# Design review: a minibinder for Varroa CHCHD7

The target was coiled-coil-helix-coiled-coil-helix domain-containing protein 7 from Varroa, possibly a single domain of it: MSKSNMRKDQNENNPCLREQEISLKCLEQNGYDKDKCGLQFLNYKRCKVFWTRVIRDRQSRGISPDLPPIEERARAKEEYLNIFGLH

The starting design was a 90-residue minibinder: SEEDYANETDEQFRARQFEKEGKIFAEQAEKRVAKYKKRKKAEAKAAGELSEEAEAAIEKEAKEIIEAILEKLSDYSKLYFIKNGVIKAN

Folding the sequences together gives this model.
Amino acid sequence: MSKSNMRKDQNENNPCLREQEISLKCLEQNGYDKDKCGLQFLNYKRCKVFWTRVIRDRQSRGISPDLPPIEERARAKEEYLNIFGLH
Amino acid sequence: SEEDYANETDEQFRARQFEKEGKIFAEQAEKRVAKYKKRKKAEAKAAGELSEEAEAAIEKEAKEIIEAILEKLSDYSKLYFIKNGVIKAN
Repeated sequence: MSKSNMRKDQNENNPCLREQEISLKCLEQNGYDKDKCGLQFLNYKRCKVFWTRVIRDRQSRGISPDLPPIEERARAKEEYLNIFGLH
Repeated sequence: SEEDYANETDEQFRARQFEKEGKIFAEQAEKRVAKYKKRKKAEAKAAGELSEEAEAAIEKEAKEIIEAILEKLSDYSKLYFIKNGVIKAN
């Protein structure tokens, strides 16, 4: 599996890739001291919880795919923030 | 308790868990900033550099850190911070 294919697969399967990258950037900037990056880790976890709710809602409505494709994620995020009352 | 939520739908359960985890996040963010301030003040004191100006600078740095964190969190957790009095609505 090439690096470009692996990155594309991660984007297709990880709606929180940006938040994960923010956590990695924090580690790089802080000499990989995890204690300095706890907030970035929690931010990543928060994103994952949000998208779990999105996936479960789409499953309950019979929408496929459960996880919106990359090109639809920005719109889906805005729609679900409104649906969940998270402005 | 779980008895208090016996008639809860699956979506109501997920919403409640989302709120619970948002509270944990906010508490950890507040603890992290408080820990930062305590450490910076101790370092300045040990170096003989703790002054009113140094303390004000440390408070400013702490505020900038929480604002930067919230900017990164704005879409998923910002409302939770507002609803729980951590930050003021604009």

The target's site was mostly helical, mixing hydrophobic Leu39, Leu42, Val49 and Phe50 with polar Asn43 and basic Lys45, Arg46, Arg53 and Lys77. Its terminal loop added Leu86 and His87. All structures and outcomes here came from computational prediction, and none was confirmed by experiment.

Each candidate was built on the baseline, the best design up to that point, and its swaps were carried forward only if it improved on that design. Swapped residues always belonged to the binder.

## 1. Phenylalanine 25 to threonine

Phe25, in helix 1, rested against target Leu42 and Asn43. The swap was predicted to make the design bind worse. No reliable pose emerged, perhaps because a small, polar threonine could not cover the surface that the ring had.

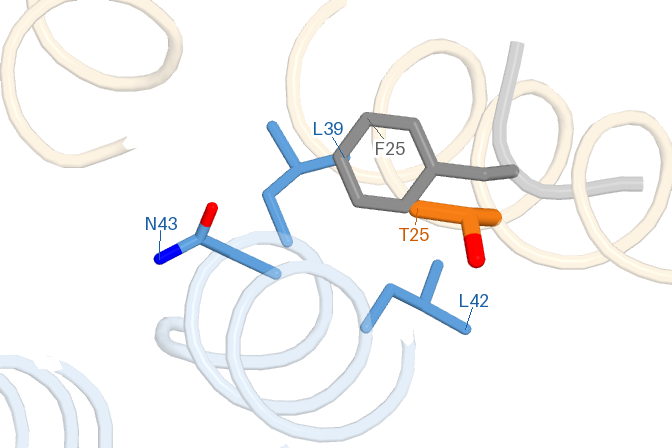
Phenylalanine 25 (gray, old) to threonine (orange, new), overlaid on the earlier pose with target Leu39, Leu42 and Asn43 (blue). In every panel, a dashed line is a polar contact in that particular model; the text follows the consensus of the predictions, so the two can differ.

## 2. Arginine 32 to glutamine, tyrosine 76 to glutamate

Arg32, in helix 1, grazed target Lys36 and Leu39. Tyr76, in helix 3, lay against target Cys47, Phe50, Trp51 and Lys77, with a hydrogen bond to Trp51 and a backbone one to Arg46. In this variant, modelled binding was weaker than in the baseline. Its placement was uncertain, and neither swap could be blamed alone.

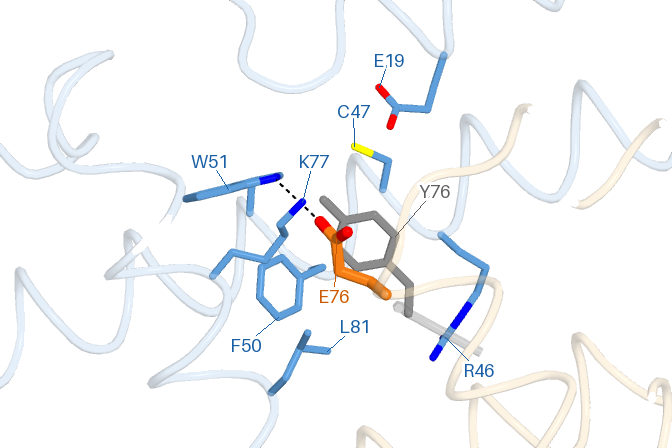
Tyrosine 76 to glutamate, with target Arg46, Phe50, Trp51 and Lys77.

## 3. Phenylalanine 18 to aspartate, arginine 32 to asparagine, leucine 79 to threonine

Phe18, in helix 1, nestled among target Arg46, Val49, Phe50, Arg53 and Leu86. Binder Arg32 skimmed target Lys36 and Leu39, and Leu79, in helix 3, brushed the target's terminal loop. Predicted binding was diminished by the swaps, and no dependable pose remained. Putting a charge into Phe18's largely hydrophobic seat was a plausible cause, though it was not isolated.

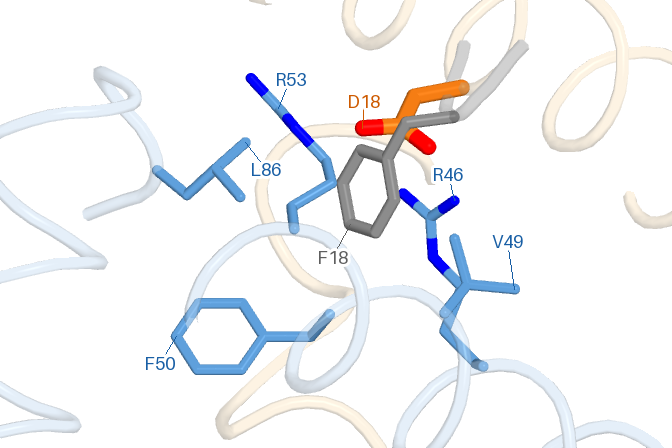
Phenylalanine 18 to aspartate, overlaid on the earlier pose with target Val49, Phe50 and Leu86.

## 4. Phenylalanine 18 to leucine, tyrosine 76 to lysine

Both rings contacted target Phe50, from different binder helices. Replacing them was predicted to make the design bind worse. The complex was poorly defined. Leucine may have filled the space less well, or lysine may have been repelled by target Arg46 and Lys77.

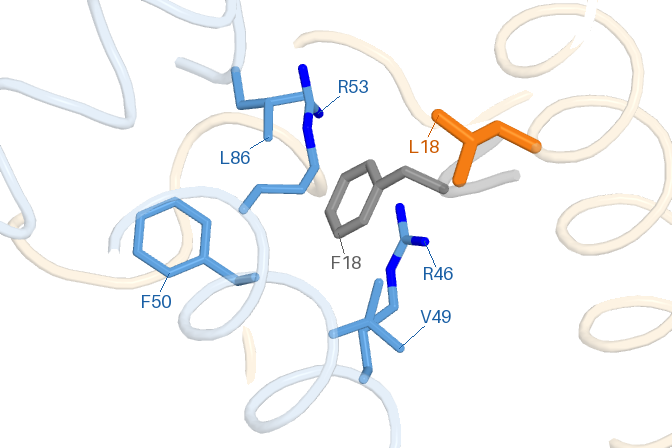
Phenylalanine 18 to leucine, overlaid on the earlier pose with target Arg46, Val49 and Phe50.

## 5. Leucine 73 to threonine

Leu73, in the loop between helices 2 and 3, leaned on target Asn43. With threonine, computed binding was far stronger, and this candidate became the baseline. Thr73 only grazed Asn43, but neighboring binder Ser74 gained a backbone hydrogen bond to it. The smaller, more polar side chain probably let the loop settle against the target's amide.

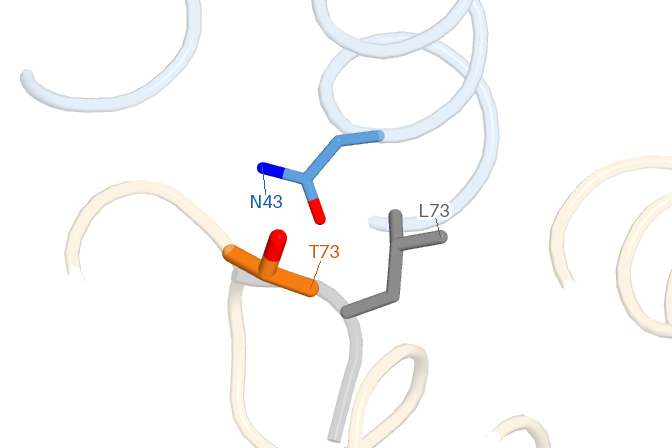
Leucine 73 to threonine, with target Asn43.

## 6. Glutamate 21 to phenylalanine, glycine 22 to lysine

In helix 1, Glu21 lay against target Leu42 and formed a salt bridge with Lys45, while binder Gly22 just reached target Arg46. Predicted binding was greatly diminished, and no credible pose was found. Removing an acid and adding a base beside two positive target residues likely hurt, as may the extra bulk.

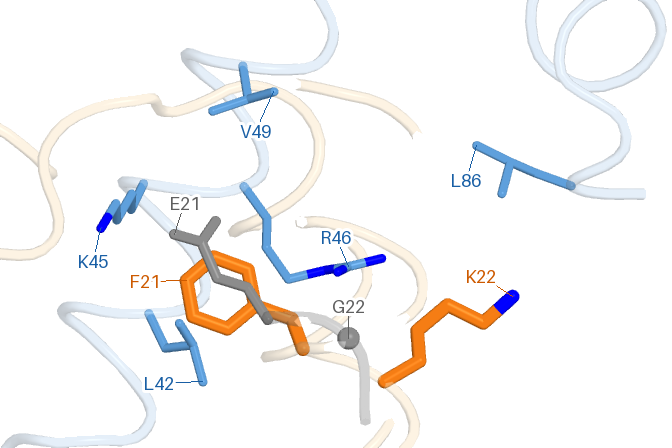
Glutamate 21 to phenylalanine and glycine 22 to lysine, overlaid on the earlier pose with target Leu42, Lys45 and Arg46.

## 7. Phenylalanine 25 to lysine, tyrosine 76 to isoleucine

Phe25 now covered target Leu39 and Leu42, while binder Tyr76 met target Arg46, Cys47, Phe50 and Lys77. The swaps were predicted to make the design bind far worse. It could not be placed reliably. Lysine seemed a poor partner for two leucines, although isoleucine's share of the loss was unknown.

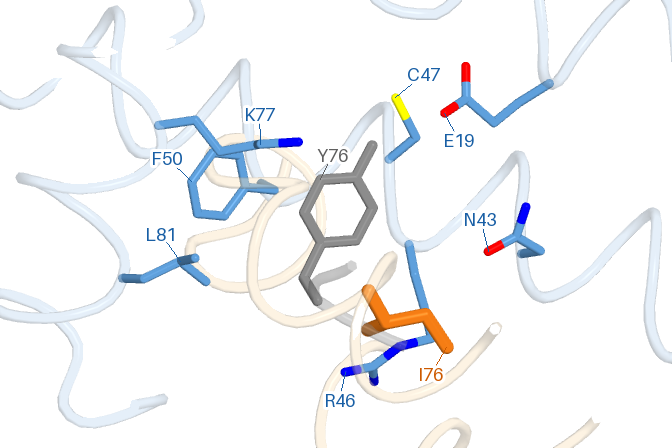
Tyrosine 76 to isoleucine, overlaid on the earlier pose with target Arg46, Cys47, Phe50 and Lys77.

## 8. Tyrosine 80 to phenylalanine

Tyr80, in helix 3, made only glancing contact with target Arg46. Without its hydroxyl, modelled binding was weaker than in the baseline. The binder took a different pose, in which Phe80 had no lasting target contact. The faint original contact did not explain this result.

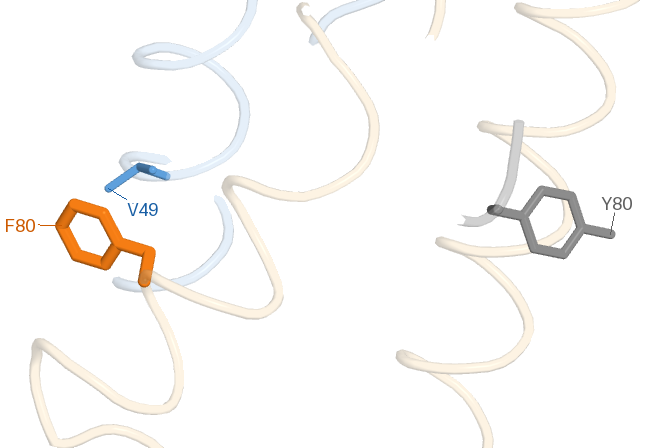
Tyrosine 80 to phenylalanine, with the old binder overlaid on the new pose beside target Val49.

## 9. Glutamate 21 to asparagine

This candidate changed only Glu21, the partner of target Leu42 and Lys45. Expected binding was sharply diminished, with no trustworthy pose. Asparagine is shorter and neutral, which suggested that the position needed glutamate's charge, its reach toward Lys45, or both.

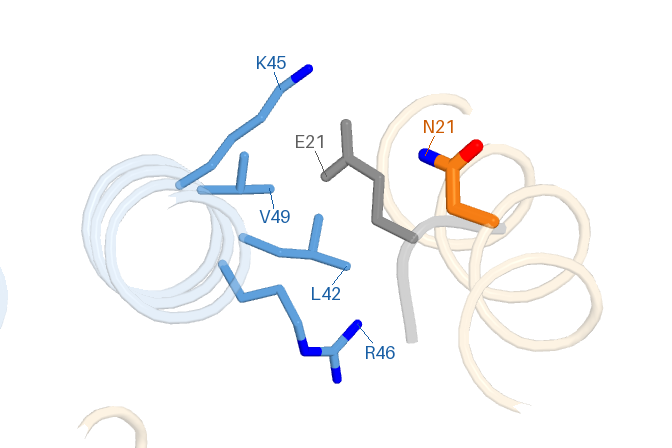
Glutamate 21 to asparagine, overlaid on the earlier pose with target Leu42, Lys45 and Arg46.

## 10. Glutamate 11 to methionine

Glu11, early in helix 1, formed a salt bridge with target Arg53. The swap was predicted to make the design bind far worse. Met11 found no consistent partner and the pose shifted: binder Phe18 left target Val49 and Leu86, and binder Glu21 left target Leu42. The salt bridge apparently helped hold the helix in register.

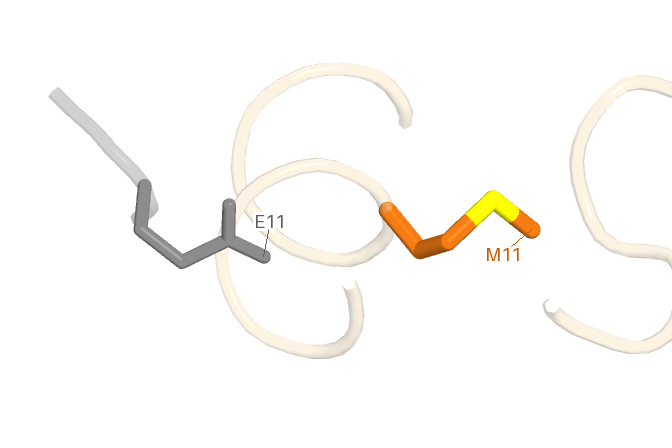
Glutamate 11 to methionine, with the old binder overlaid on the new pose.

## 11. Glutamine 28 to leucine, lysine 63 to glutamate, phenylalanine 81 to leucine

Gln28, in helix 1, brushed target Gly38 and Leu39. Binder Lys63 and Phe81, in helices 2 and 3, made no regular contact. In this variant, computed binding was stronger, and all three swaps entered the baseline. Leu28 settled onto target Leu39, and binder Glu21 gained contact with target Arg46. The hydrophobic pairing of leucines was the likeliest explanation, but it was not tested alone.

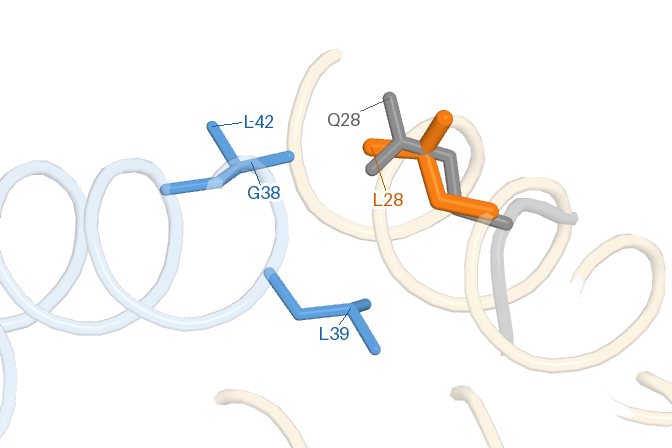
Glutamine 28 to leucine, with target Gly38, Leu39 and Leu42.

## 12. Phenylalanine 25 to leucine, isoleucine 69 to arginine

Phe25 spanned target Leu39, Leu42 and Asn43, and binder Ile69 met the same Leu39 from helix 2. Predicted binding was greatly diminished by the pair, leaving the pose unresolved. A smaller side chain, a new charge, or both probably spoiled the hydrophobic cover over Leu39.

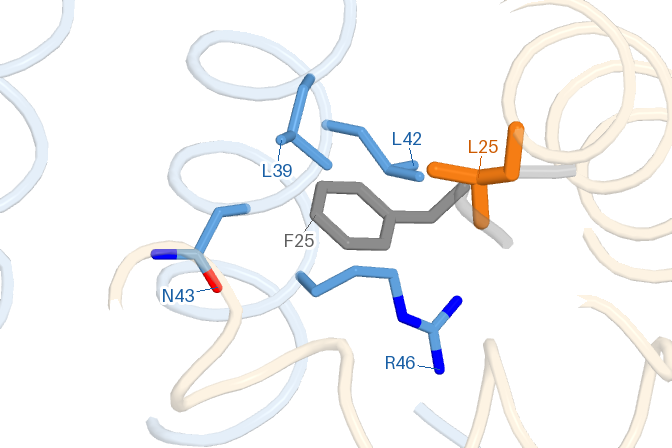
Phenylalanine 25 to leucine, with target Leu39, Leu42 and Asn43.

## 13. Serine 1 to glycine, threonine 73 to phenylalanine, serine 77 to proline

Terminal Ser1 had no stable target contact, Thr73 grazed target Asn43, and binder Ser77, in helix 3, hydrogen-bonded to target Arg46. The swaps were predicted to make the design bind far worse. No convincing pose survived. Proline lacks the hydroxyl and may have distorted the helix, while phenylalanine may have crowded the loop.

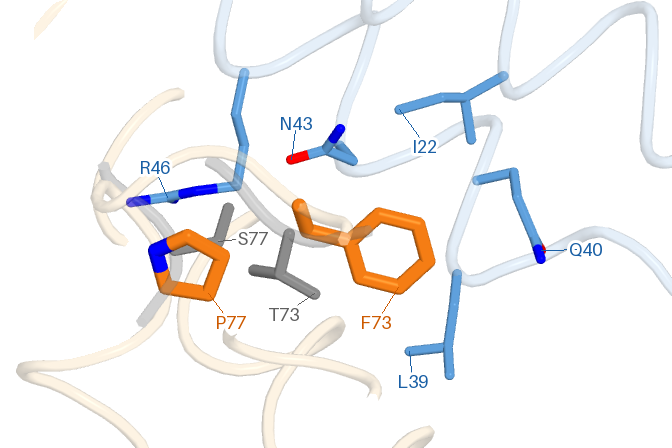
Threonine 73 to phenylalanine and serine 77 to proline, with target Ile22, Asn43 and Arg46.

## 14. Glutamate 11 to glutamine, leucine 28 to serine

Glu11 paired with target Arg53, and Leu28, farther along helix 1, with target Leu39. In this variant, modelled binding was far weaker than in the baseline, and the binder's position was uncertain. Losing a salt bridge and a hydrophobic contact together probably loosened the helix at two distant points.

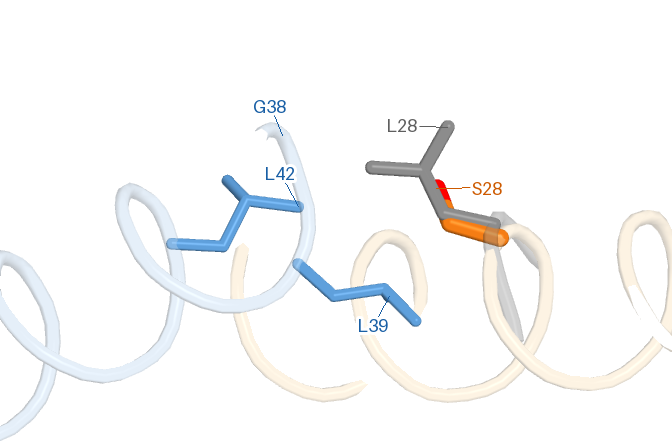
Leucine 28 to serine, with target Gly38, Leu39 and Leu42.

## 15. Glutamate 27 to lysine, leucine 79 to phenylalanine

Glu27, in helix 1, had no regular target partner, while Leu79 rested on target Leu86. Predicted binding was enhanced, and both swaps were kept. Phe79 reached target His87 as well as Leu86, and binder Ser74 gained contact with target Glu19. The broader ring plausibly helped, though an indirect effect of Lys27, which still lacked a partner, could not be excluded.

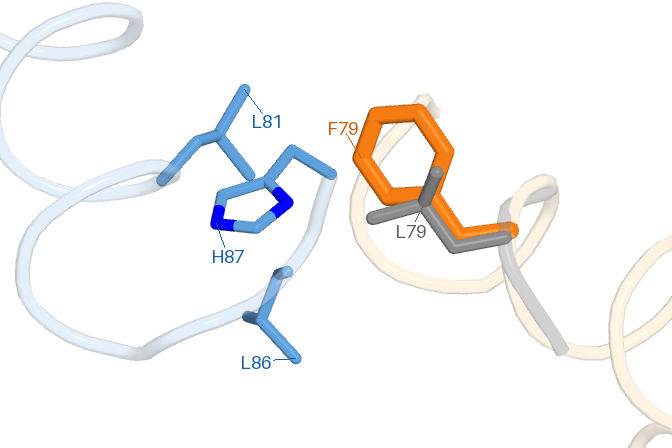
Leucine 79 to phenylalanine, with target Leu81, Leu86 and His87.

## 16. Leucine 28 to valine, serine 77 to alanine, phenylalanine 79 to tryptophan

Leu28 touched target Leu39, Ser77 hydrogen-bonded to target Arg46, and Phe79 covered target Leu86 and His87. The swaps were predicted to make the design bind far worse. No clear pose emerged. Valine's shorter reach, the missing hydroxyl and tryptophan's bulk were all possible causes.

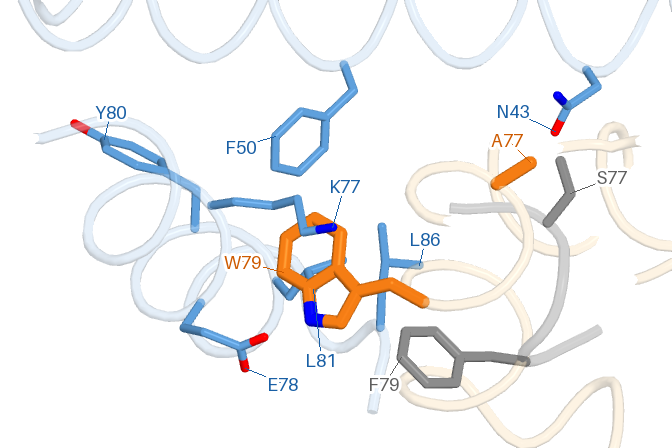
Phenylalanine 79 to tryptophan and serine 77 to alanine, overlaid on the earlier pose with target Asn43, Phe50, Leu81 and Leu86.

## 17. Isoleucine 65 to valine, tyrosine 76 to glutamate

Ile65, in helix 2, made no lasting target contact. Tyr76 lay against target Cys47, Phe50 and Lys77 and hydrogen-bonded to Trp51 and Arg46. In this variant, computed binding was stronger, and both swaps joined the baseline.

Glu76 kept the backbone bond to target Arg46 and the contact with Phe50, and took over the salt bridge to target Lys77 from binder Asp75. Binder Glu71 gained a backbone hydrogen bond to target Arg18. An acid plausibly suited these basic surroundings, although valine may have contributed. The same glutamate had appeared in losing candidate 2, so its companion swap or the surrounding design likely mattered.

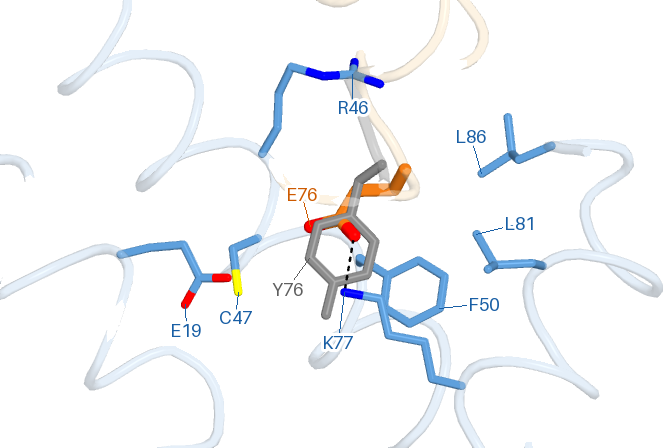
Tyrosine 76 to glutamate, with target Arg46, Phe50 and Lys77.

## 18. Glutamate 11 to glutamine, leucine 28 to alanine

Glu11 still paired with target Arg53, and Leu28 with target Leu39. Expected binding was diminished by the swaps. Gln11 held no consistent contact, and Ala28 only skimmed target Leu39 and Leu42. The pose shifted, and binder Glu21 no longer rested against target Leu42, Lys45 and Arg46. This again suggested an anchoring role for Glu11, though alanine's small size may have added to the loss.

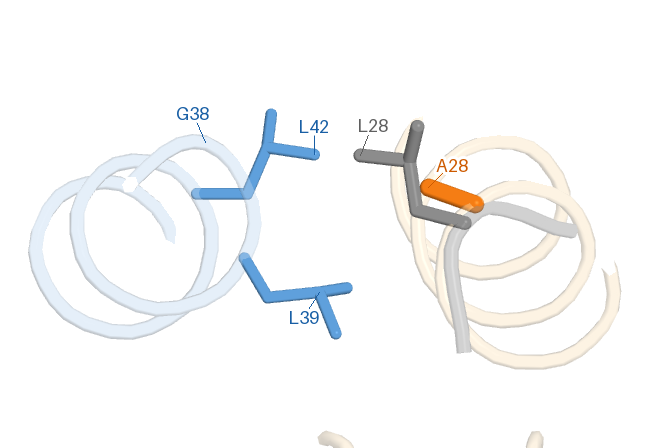
Leucine 28 to alanine, with target Gly38, Leu39 and Leu42.

## 19. Glutamate 21 to arginine, threonine 73 to leucine, serine 74 to tyrosine

Glu21 formed its salt bridge with target Lys45. In the binder's loop, Thr73 brushed target Asn43, and Ser74 hydrogen-bonded to target Glu19 and Asn43. The swaps were predicted to make the design bind far worse, and it lacked a reliable pose. Charge repulsion near Lys45 and crowding of the loop were both plausible.

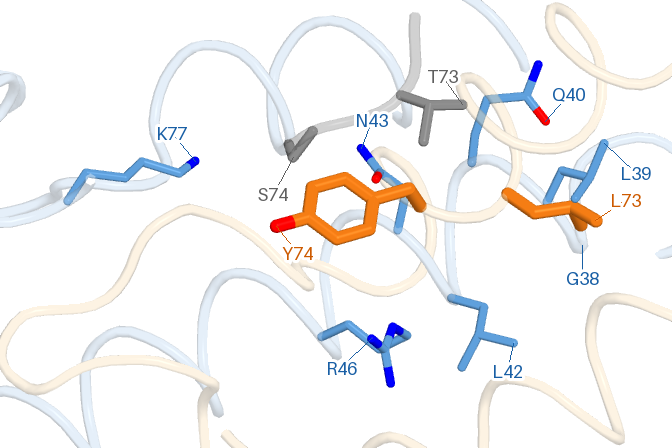
Serine 74 to tyrosine and threonine 73 to leucine, overlaid on the earlier pose with target Leu39, Gln40, Asn43 and Arg46.

## The best design and what the predictions favored

Candidate 17 was best overall, with a confidently modelled interface and far better predicted binding than the start. It also carried the swaps from candidates 5, 11 and 15.

Its sequence was: SEEDYANETDEQFRARQFEKEGKIFAKLAEKRVAKYKKRKKAEAKAAGELSEEAEAAIEKEAEEVIEAILEKTSDESKFYLIKNGVIKAN

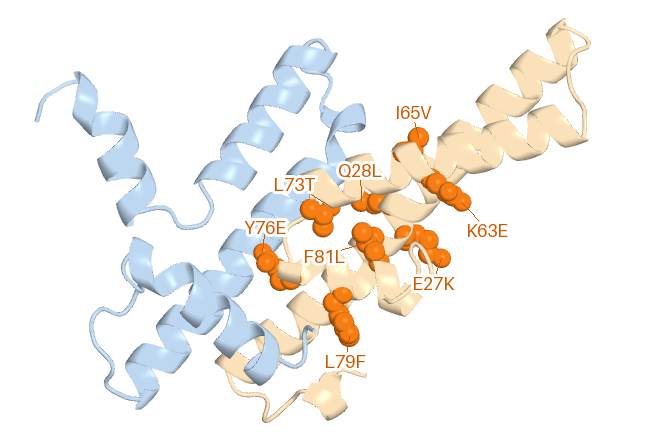
The final complex, with the target pale blue, the binder pale orange and side chains that differ from the start as orange spheres.

Along binder helix 1, the predictions favored acids at positions 11 and 21, facing target Arg53 and Lys45. They also favored phenylalanine at 18, against target Val49 and Phe50, and a hydrophobic group of binder Phe25, Leu28 and helix 2's Ile69 around target Leu39.

In the binder's loop and helix 3, they favored small polar residues at 73, 74 and 77, near target Asn43 and Arg46, with phenylalanine at 79 and tyrosine at 80 against the target's terminal loop. Position 76 accommodated tyrosine or, in the later design, a glutamate facing target Lys77. Single swaps supported the preferences at 11, 21, 25, 73 and 80, while the rest relied on combined swaps and modelled contacts.

The predictions argued against neutralizing either helix 1 acid, shrinking the hydrophobic contacts or making them polar, adding positive charge beside the target's basic residues, and putting bulky side chains in the loop or proline in helix 3.